# Mutating a nanobody against a Niabella response regulator receiver protein

The target is a response regulator receiver protein from Niabella: MKTGKEIFIVDDDSIHRLLMSKLFARQNKGYKLDFFENGQKAMDVLETAIADNPSGIPDIILLDIEMPVMNGWQFMNKYRLLPPEIKDRISVYMVSSSFSDEDQERVKSYPEIVDYIVKPLRIEKIIELMN

The starting nanobody, numbered sequentially along its chain: DVQLVESGGGLVQAGGSLRLSCAASGFTFSDDIMYWGRQAPGKGREWVSGIDPSSSYTAYASSVKGRFTISRDNAKNTLYLQMNNLKPEDTALYYCARDIRRRIGERVTFLSHWGQGTQVTVSS

In silico complex, binder last:
């Protein structure tokens, strides 16, 4: 039986990462969470997984927009260059602290992005993403 | 209609360099994300590198990062791969490919077209 999905949580806010860890654990669905403090670290792991371990590619990426080193948009600009068959396996969601018309419009230029989510992620939304 | 024709392959000693070209026709080259891929004998296809339409962003497989450079000349409808410090494990048929994102209703479909390839053989 499938035990759950693998999720990359890419966010520079350690409090948010801890909250997400607790929220997913409460679902008791065997989710595998990988945490990254910036887009570059997440991209490095993804590129390595594509080369060496296709089973390590995540099902979902929750991608914060505002991060140091490589922000969410910079991540997406590199992500869109990855092989189409890999991108078809991953659902990418942009995550933001606040609603922005500019960000909503920008999301539309990336077919790879499933949806835009305003923090904090509530349990109802997490259930929706996993189904 | 769509043609992708690779050239520049050959036999080269380990540590050497080659520059591959991909001549594109039958589509608006400047609009598309372009890729290089390769296929070694007895292996599946391996993605090597990608480049966006404006050359603002590039991506590389970890096995070639720092040694290979992808570029494009949109005025000449040509994609390039500069390969430096070649290793025997780089021996493969190299091909270019285009990625077309299309919406058919609510669905996004990626269509890949690729050329016949150019052989690169790296001797030790």
């Amino acid at each position: 039986m499938k035990t759950g999905k693998e999720i990359f949580i890419v966010d520079d806010d350690s409090i948010h990462r801890l909250l997400m860890s607790k929220l997913f654990a409460r679902q008791n669905k065997g989710y595998k969470l990988d945490f990254f403090e910036n887009g570059q670290k997440a991209m490095d792991v993804l590129e390595t997984a594509i080369a060496d371990n296709p089973s390590g590619i995540p099902d979902i990426i929750l991608l914060d927009i505002e991060m140091p080193v490589m922000n969410g948009w910079q991540f997406m600009n590199k992500y869109r260059l990855l092989p189409p068959e890999i991108k078809d396996r991953i659902s990418v969601y942009m995550v933001s602290s606040s609603f922005s018309d500019e960000d909503q419009e920008r999301v539309k230029s990336y077919p790879e992005i499933v949806d835009y989510i305003v923090k904090p992620l509530r349990i109802e939304k997490i259930i929706e993403l996993m189904n | 209609d769509v043609q992708l024709v690779e050239s520049g392959g050959g036999l080269v000693q380990a540590g050497g360099s080659l520059r591959l070209s991909c001549a594109a026709s039958g589509f608006t080259f400047s609009d598309d994300i372009m890729y290089w891929g390769r296929q070694a004998p007895g292996k599946g296809r391996e993605w090597v590198s990608g480049i966006d339409p404006s050359s603002s962003y590039t991506a590389y497989a970890s096995s070639v990062k720092g040694r290979f450079t992808i570029s494009r000349d949109n005025a000449k409808n040509t994609l390039y791969l500069q390969m430096n410090n070649l290793k025997p494990e780089d021996t493969a048929l190299y091909y270019c490919a285009r990625d077309i994102r299309r919406r058919i209703g609510e669905r996004v479909t990626f269509l890949s077209h690729w050329g016949q390839g150019t052989q690169v053989t790296v001797s030790s």

Every structure and binding outcome here is a computed prediction, and none has been measured.

## Round 1: leucine 111 to arginine

Is it worth changing leucine 111 to arginine in the binder's CDR3 loop? Not for binding, where no change is expected. Leu111 has no consistent contact with the target, while arginine forms a salt bridge with target Asp88. Exposed charge pairs often add little because water already satisfies both partners, which may apply here. Leucine stays.

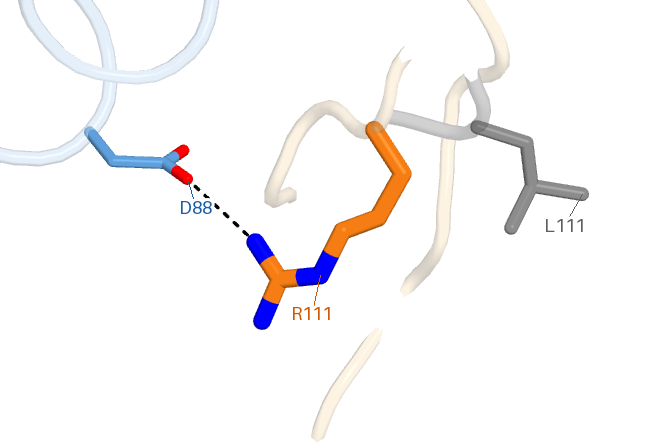
Leucine 111 (gray) to arginine (orange), with the target's Asp88 in blue. Here and below, any dashes link polar atoms that lie close in one sampled model; the text follows the consensus of the predictions, so the two can differ.

## Round 2: arginine 101 to valine

True or false: mutating arginine 101 to valine in CDR3 changes binding very little. True, the prediction is about the same, and arginine stays. Arg101 rests against target Pro111, close to the like charge of target Arg80. Valine keeps the proline contact without the charge, and binder Arg103 gains a hydrogen bond to the backbone of target Val114. Both changes look helpful, so the contacts leave the tie unexplained.

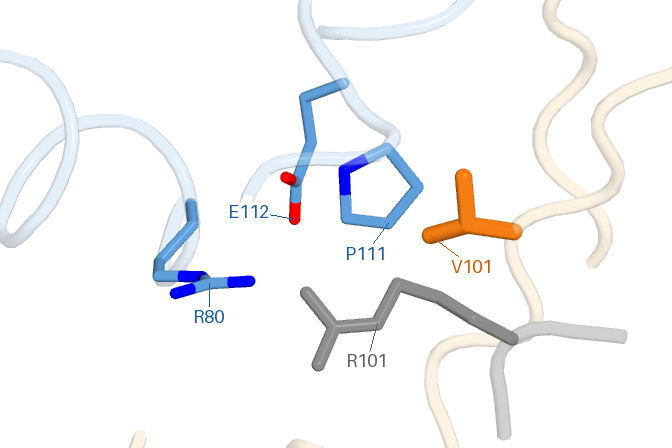
Arginine 101 to valine, with target Arg80, Pro111 and Glu112.

## Round 3: threonine 58 to proline

True or false: changing threonine 58 to proline in CDR2 would beat the best design so far. False, it is predicted to bind far worse and is dropped. Thr58 only grazes target Lys78 and Leu81, yet with proline the binder cannot be placed reliably. Proline restricts the backbone and removes its amide hydrogen, so it may distort this stretch of CDR2.

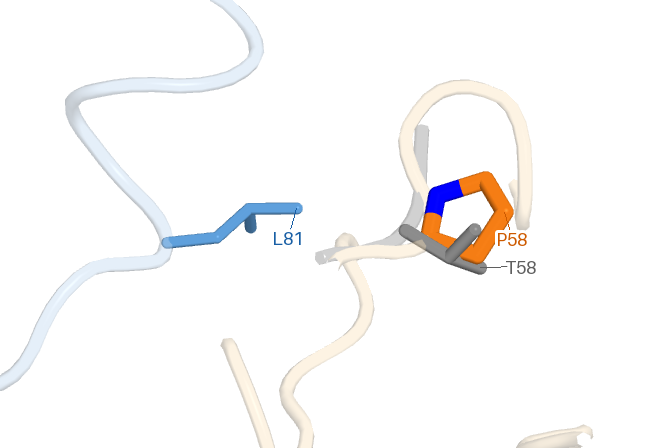
Threonine 58 to proline, overlaid on the earlier pose beside target Leu81.

## Round 4: tyrosine 57 to asparagine

Would changing tyrosine 57 to asparagine in CDR2 pay off? Probably not, as modelled binding holds level. The tyrosine lies against target Asn77, whereas the smaller asparagine meets target Lys78. One contact seems to stand in for the other, and the mutation is not kept.

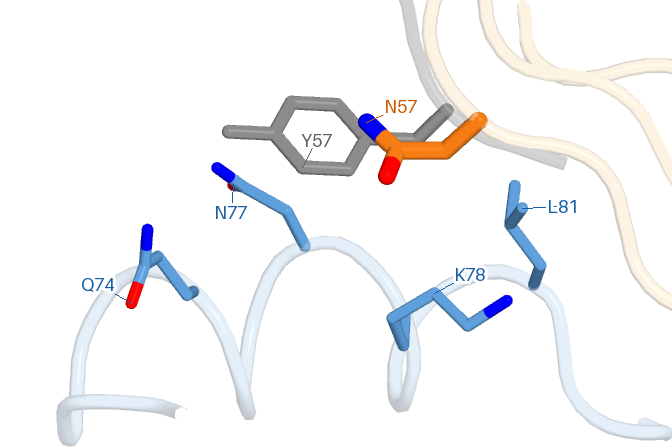
Tyrosine 57 to asparagine, with target Gln74, Asn77, Lys78 and Leu81.

## Round 5: isoleucine 33 to leucine

True or false: isoleucine 33 to leucine in CDR1 makes little difference to binding. True, according to the prediction. Isoleucine contacts target Arg80 and Leu81, while leucine, equally large but differently branched, reaches only Leu81. The salt bridge from binder Asp99 to target Lys87 also disappears, suggesting that neither lost contact is essential. Isoleucine remains.

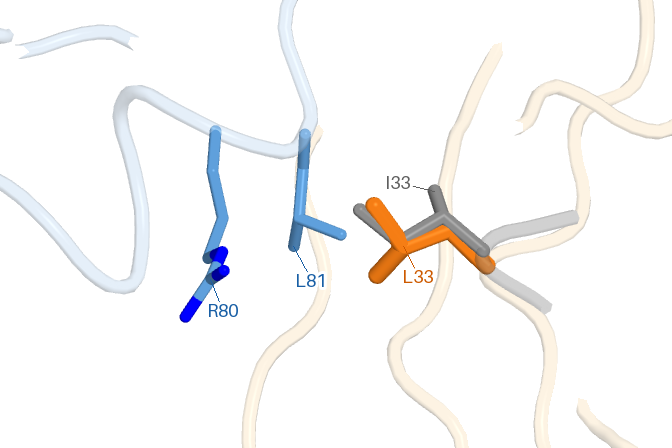
Isoleucine 33 to leucine, with target Arg80 and Leu81.

## Round 6: phenylalanine 110 to aspartate

True or false: mutating phenylalanine 110 to aspartate in CDR3 would give a stronger binder. False, the two are predicted to tie, so phenylalanine stays. The ring sits against target Pro84, Lys87 and Asp88. Aspartate gives up that packing and puts a negative charge near Asp88, while binder Arg101 moves from target Pro111 to Pro84. That rearrangement might compensate, but the contacts do not readily explain the tie.

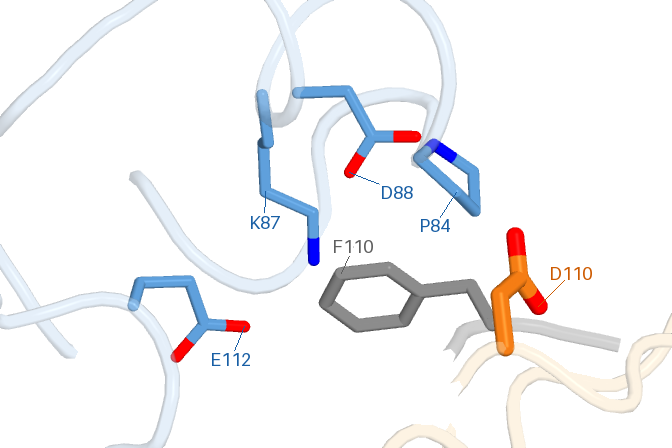
Phenylalanine 110 to aspartate, with target Pro84, Lys87, Asp88 and Glu112.

## Round 7: aspartate 99 to tryptophan

Is aspartate 99 to tryptophan in CDR3 worth making? Probably not; binding is predicted to fall, and the mutation is set aside. Asp99 pairs with target Lys87, and the tryptophan variant has no dependable placement on the target. Round 5 loses the same salt bridge at no apparent cost, so the bulk of tryptophan is the likelier problem.

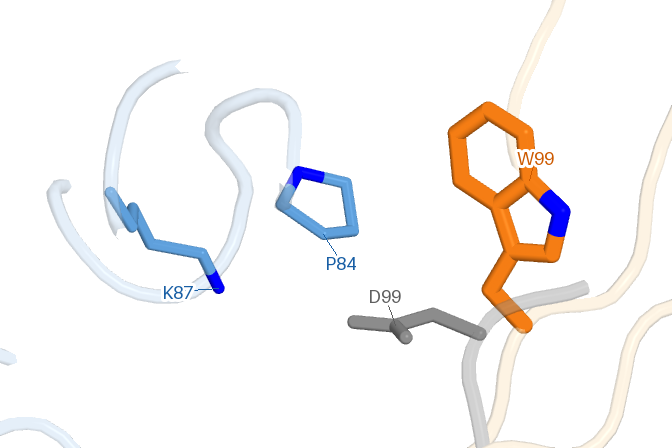
Aspartate 99 to tryptophan, with target Pro84 and Lys87.

## Round 8: aspartate 52 to lysine

True or false: aspartate 52 to lysine in CDR2 leaves binding much as it is. False, predicted binding deteriorates sharply, and aspartate stays. Asp52 only brushes target Leu81, and with lysine the binding pose becomes uncertain. So light a contact explains little, though a longer, positive side chain may be unwelcome near a target helix carrying Lys78 and Arg80.

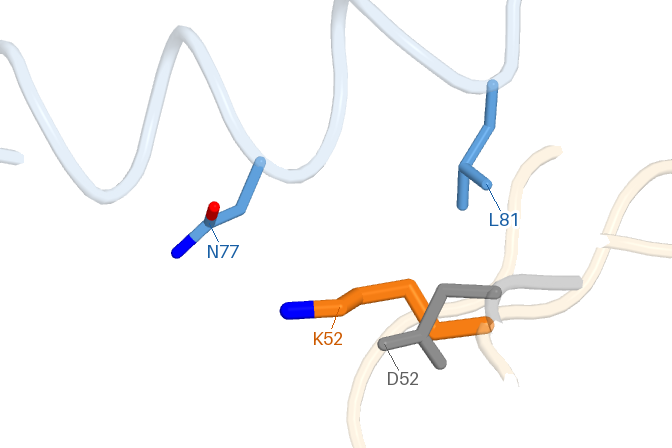
Aspartate 52 to lysine, with target Asn77 and Leu81.

## Round 9: threonine 58 to valine

True or false: threonine 58 to valine in CDR2 would outperform the best design so far. False, a tie is expected, and threonine remains. Valine has a similar shape and makes the same glancing contacts with target Lys78 and Leu81, although binder Phe110 loses touch with target Asp88. The hydroxyl appears dispensable, which supports a backbone explanation for the proline result.

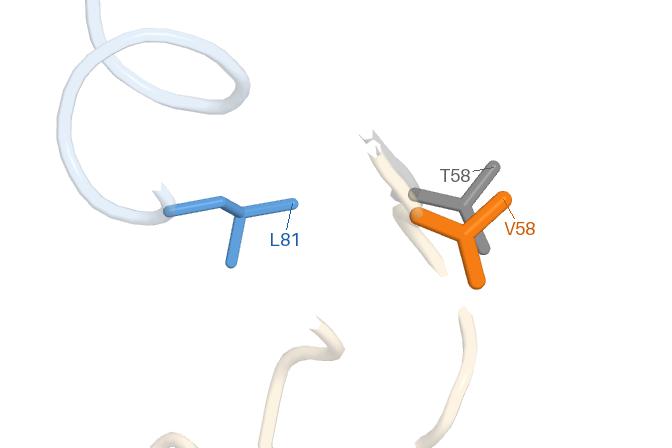
Threonine 58 to valine, with target Leu81.

## Round 10: arginine 103 to valine

Is there anything to gain from arginine 103 to valine in CDR3? Not in predicted binding, which stays about level. Arg103 just reaches target Pro111, and valine makes no lasting contact. Meanwhile, binder Phe110 trades target Asp88 for Pro111. Position 103 seems peripheral, and it keeps its arginine.

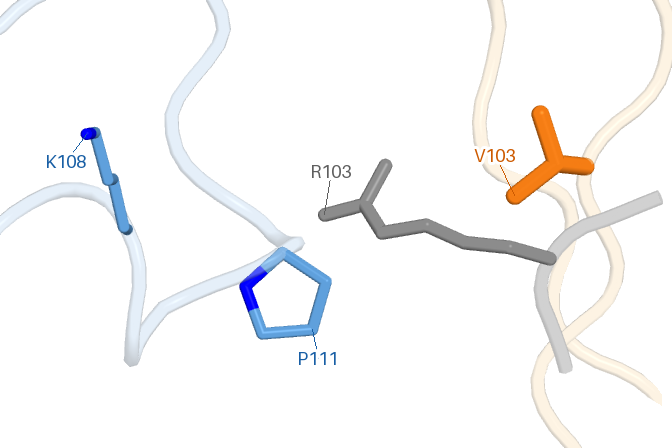
Arginine 103 to valine, with target Lys108 and Pro111.

## Round 11: aspartate 32 to histidine

True or false: aspartate 32 to histidine in CDR1 hardly affects binding. False, predicted binding improves, and this becomes the best design so far. Neither residue touches the target consistently, so direct contacts cannot explain the gain. Replacing a negative charge with a mostly neutral ring may influence how the binder's loops settle.

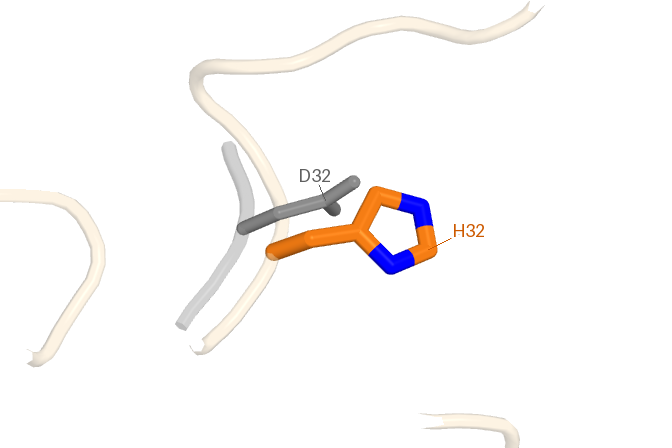
Aspartate 32 to histidine, with no target residue near enough to draw.

## Round 12: glycine 50 to aspartate

True or false: glycine 50 to aspartate in CDR2 would improve on the His32 design. False, it is predicted to bind far more weakly, and glycine stays. Gly50 is just within reach of target Leu81, and the aspartate variant finds no convincing pose. Glycine's lack of a side chain probably leaves room for that leucine, whereas aspartate would crowd a hydrophobic spot with a charge.

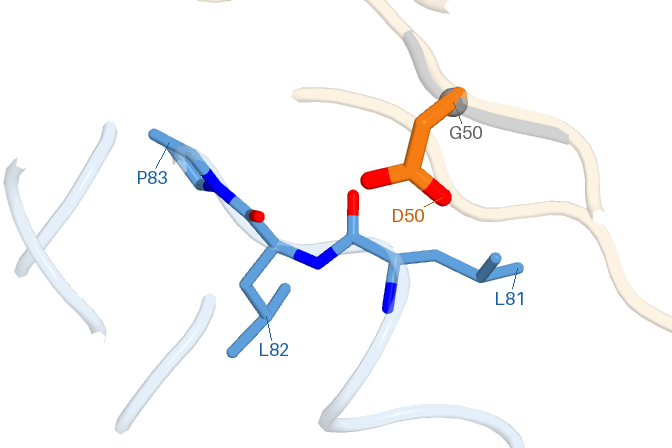
Glycine 50 to aspartate, overlaid on the earlier pose with target Leu81, Leu82 and Pro83.

## Round 13: phenylalanine 110 to tyrosine

Is phenylalanine 110 to tyrosine in CDR3 a useful swap? Probably not; computed binding weakens, so it is not carried forward. In the His32 design, Phe110 contacts target Pro84, Lys87, Asp88, Pro111 and Glu112, and its backbone hydrogen bonds to Asp88. Tyrosine retains only the packing against the first three. Its extra hydroxyl may keep the ring from seating fully.

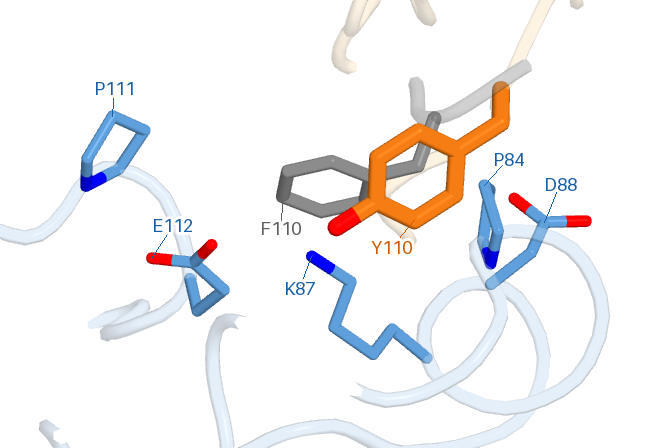
Phenylalanine 110 to tyrosine, with target Pro84, Lys87, Asp88, Pro111 and Glu112.

## Round 14: arginine 101 to isoleucine

True or false: arginine 101 to isoleucine in CDR3 changes binding very little. False, a gain is predicted, and Ile101 joins His32 in the best design so far. Arg101 here sits near two positive target residues, Arg80 and Lys87. Isoleucine removes that likely repulsion and still rests on target Pro111.

Charge relief alone may not be enough, since valine also removes the charge and only ties in round 2. Isoleucine's extra carbon may fit better, or the presence of His32 may matter; these variants cannot separate the two.

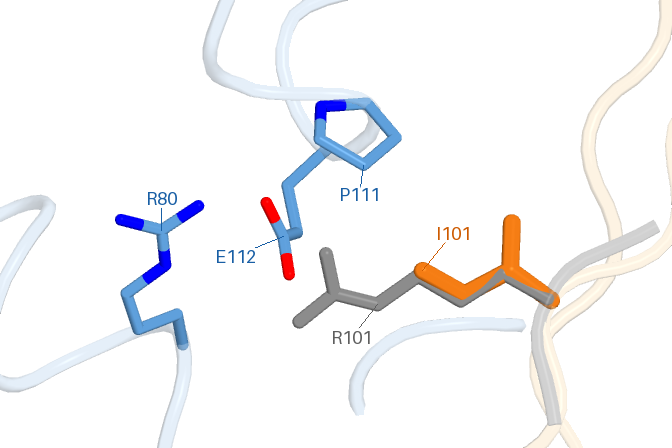
Arginine 101 to isoleucine, with target Arg80, Pro111 and Glu112.

## Round 15: serine 112 to alanine

True or false: serine 112 to alanine in CDR3 would outperform the best design so far. True, it is predicted to bind better, and it is kept. Serine lightly touches target Pro84 and Glu85, and alanine only Pro84. A small nonpolar side chain may suit the proline ring or the shape of CDR3, but such faint contacts do not settle the cause.

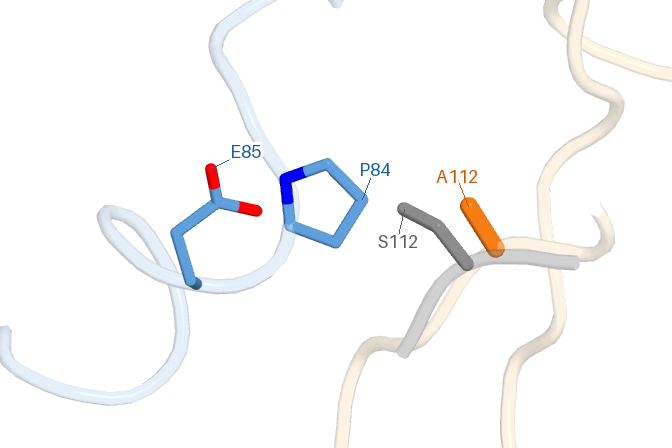
Serine 112 to alanine, with target Pro84 and Glu85.

## Round 16: phenylalanine 110 to glutamate

Is it worth changing phenylalanine 110 to glutamate in CDR3? Probably not; predicted binding falls steeply, and phenylalanine stays. Glutamate holds none of the contacts with target Pro84, Lys87, Asp88, Pro111 and Glu112. The binder shifts, and its framework Trp47 loses a hydrogen bond to the backbone of target Leu81.

Lost packing and repulsion from the target's acidic residues are plausible causes, yet aspartate is tolerated in round 6. Phe110 has fewer contacts in that earlier design, so there may now be more to lose.

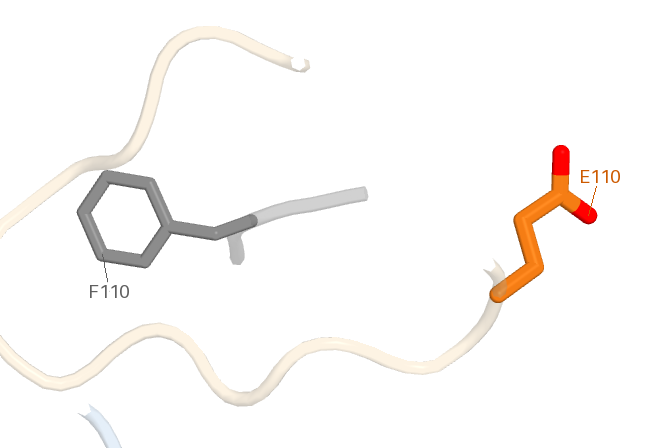
Phenylalanine 110 to glutamate, with the two binders overlaid and no target residue near enough to draw.

## The best design: aspartate 32 to histidine, arginine 101 to isoleucine and serine 112 to alanine

The best design overall carries these three mutations: DVQLVESGGGLVQAGGSLRLSCAASGFTFSDHIMYWGRQAPGKGREWVSGIDPSSSYTAYASSVKGRFTISRDNAKNTLYLQMNNLKPEDTALYYCARDIIRRIGERVTFLAHWGQGTQVTVSS

It is predicted to bind far better than the starting nanobody, and its interface is modelled with confidence.

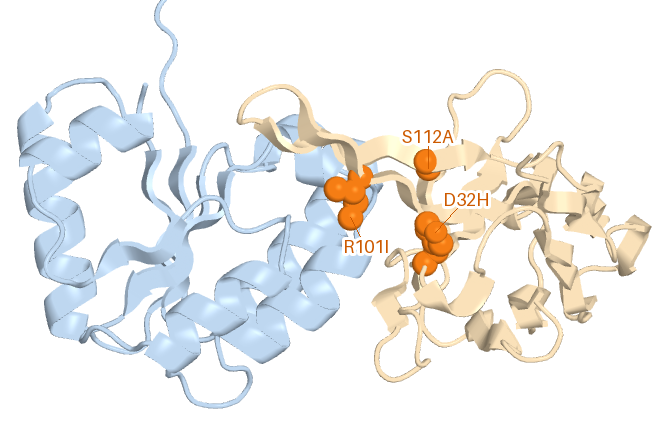
The final complex, with the target pale blue, the binder pale orange, and binder His32, Ile101 and Ala112 as orange spheres.

## What this target wants from a binder

The predictions favor hydrophobic cover for the target's stretch from Leu81 to Pro84. Binder Ile33, Tyr35 and Ala59 surround Leu81, while binder Trp47 lies against Leu82 and Pro83. Tyr35 and Trp47 also hydrogen bond to the target backbone. Polar contacts border this patch: binder Tyr57 with target Asn77, the backbone of binder Thr58 with target Lys78, and binder Lys65 with target Glu47.

In CDR3, they favor phenylalanine at 110, spanning the target's Pro84 helix and Pro111 loop, and uncharged isoleucine at 101 against Pro111. Histidine at binder position 32 and alanine at 112 are also preferred, despite little or no direct contact.

The changes to avoid in the binder are aspartate at 50, lysine at 52, proline at 58, tryptophan at 99, and tyrosine or glutamate at 110. The first three replace residues that scarcely meet the target, so a light contact near Leu81 is no sign that a position is free to change.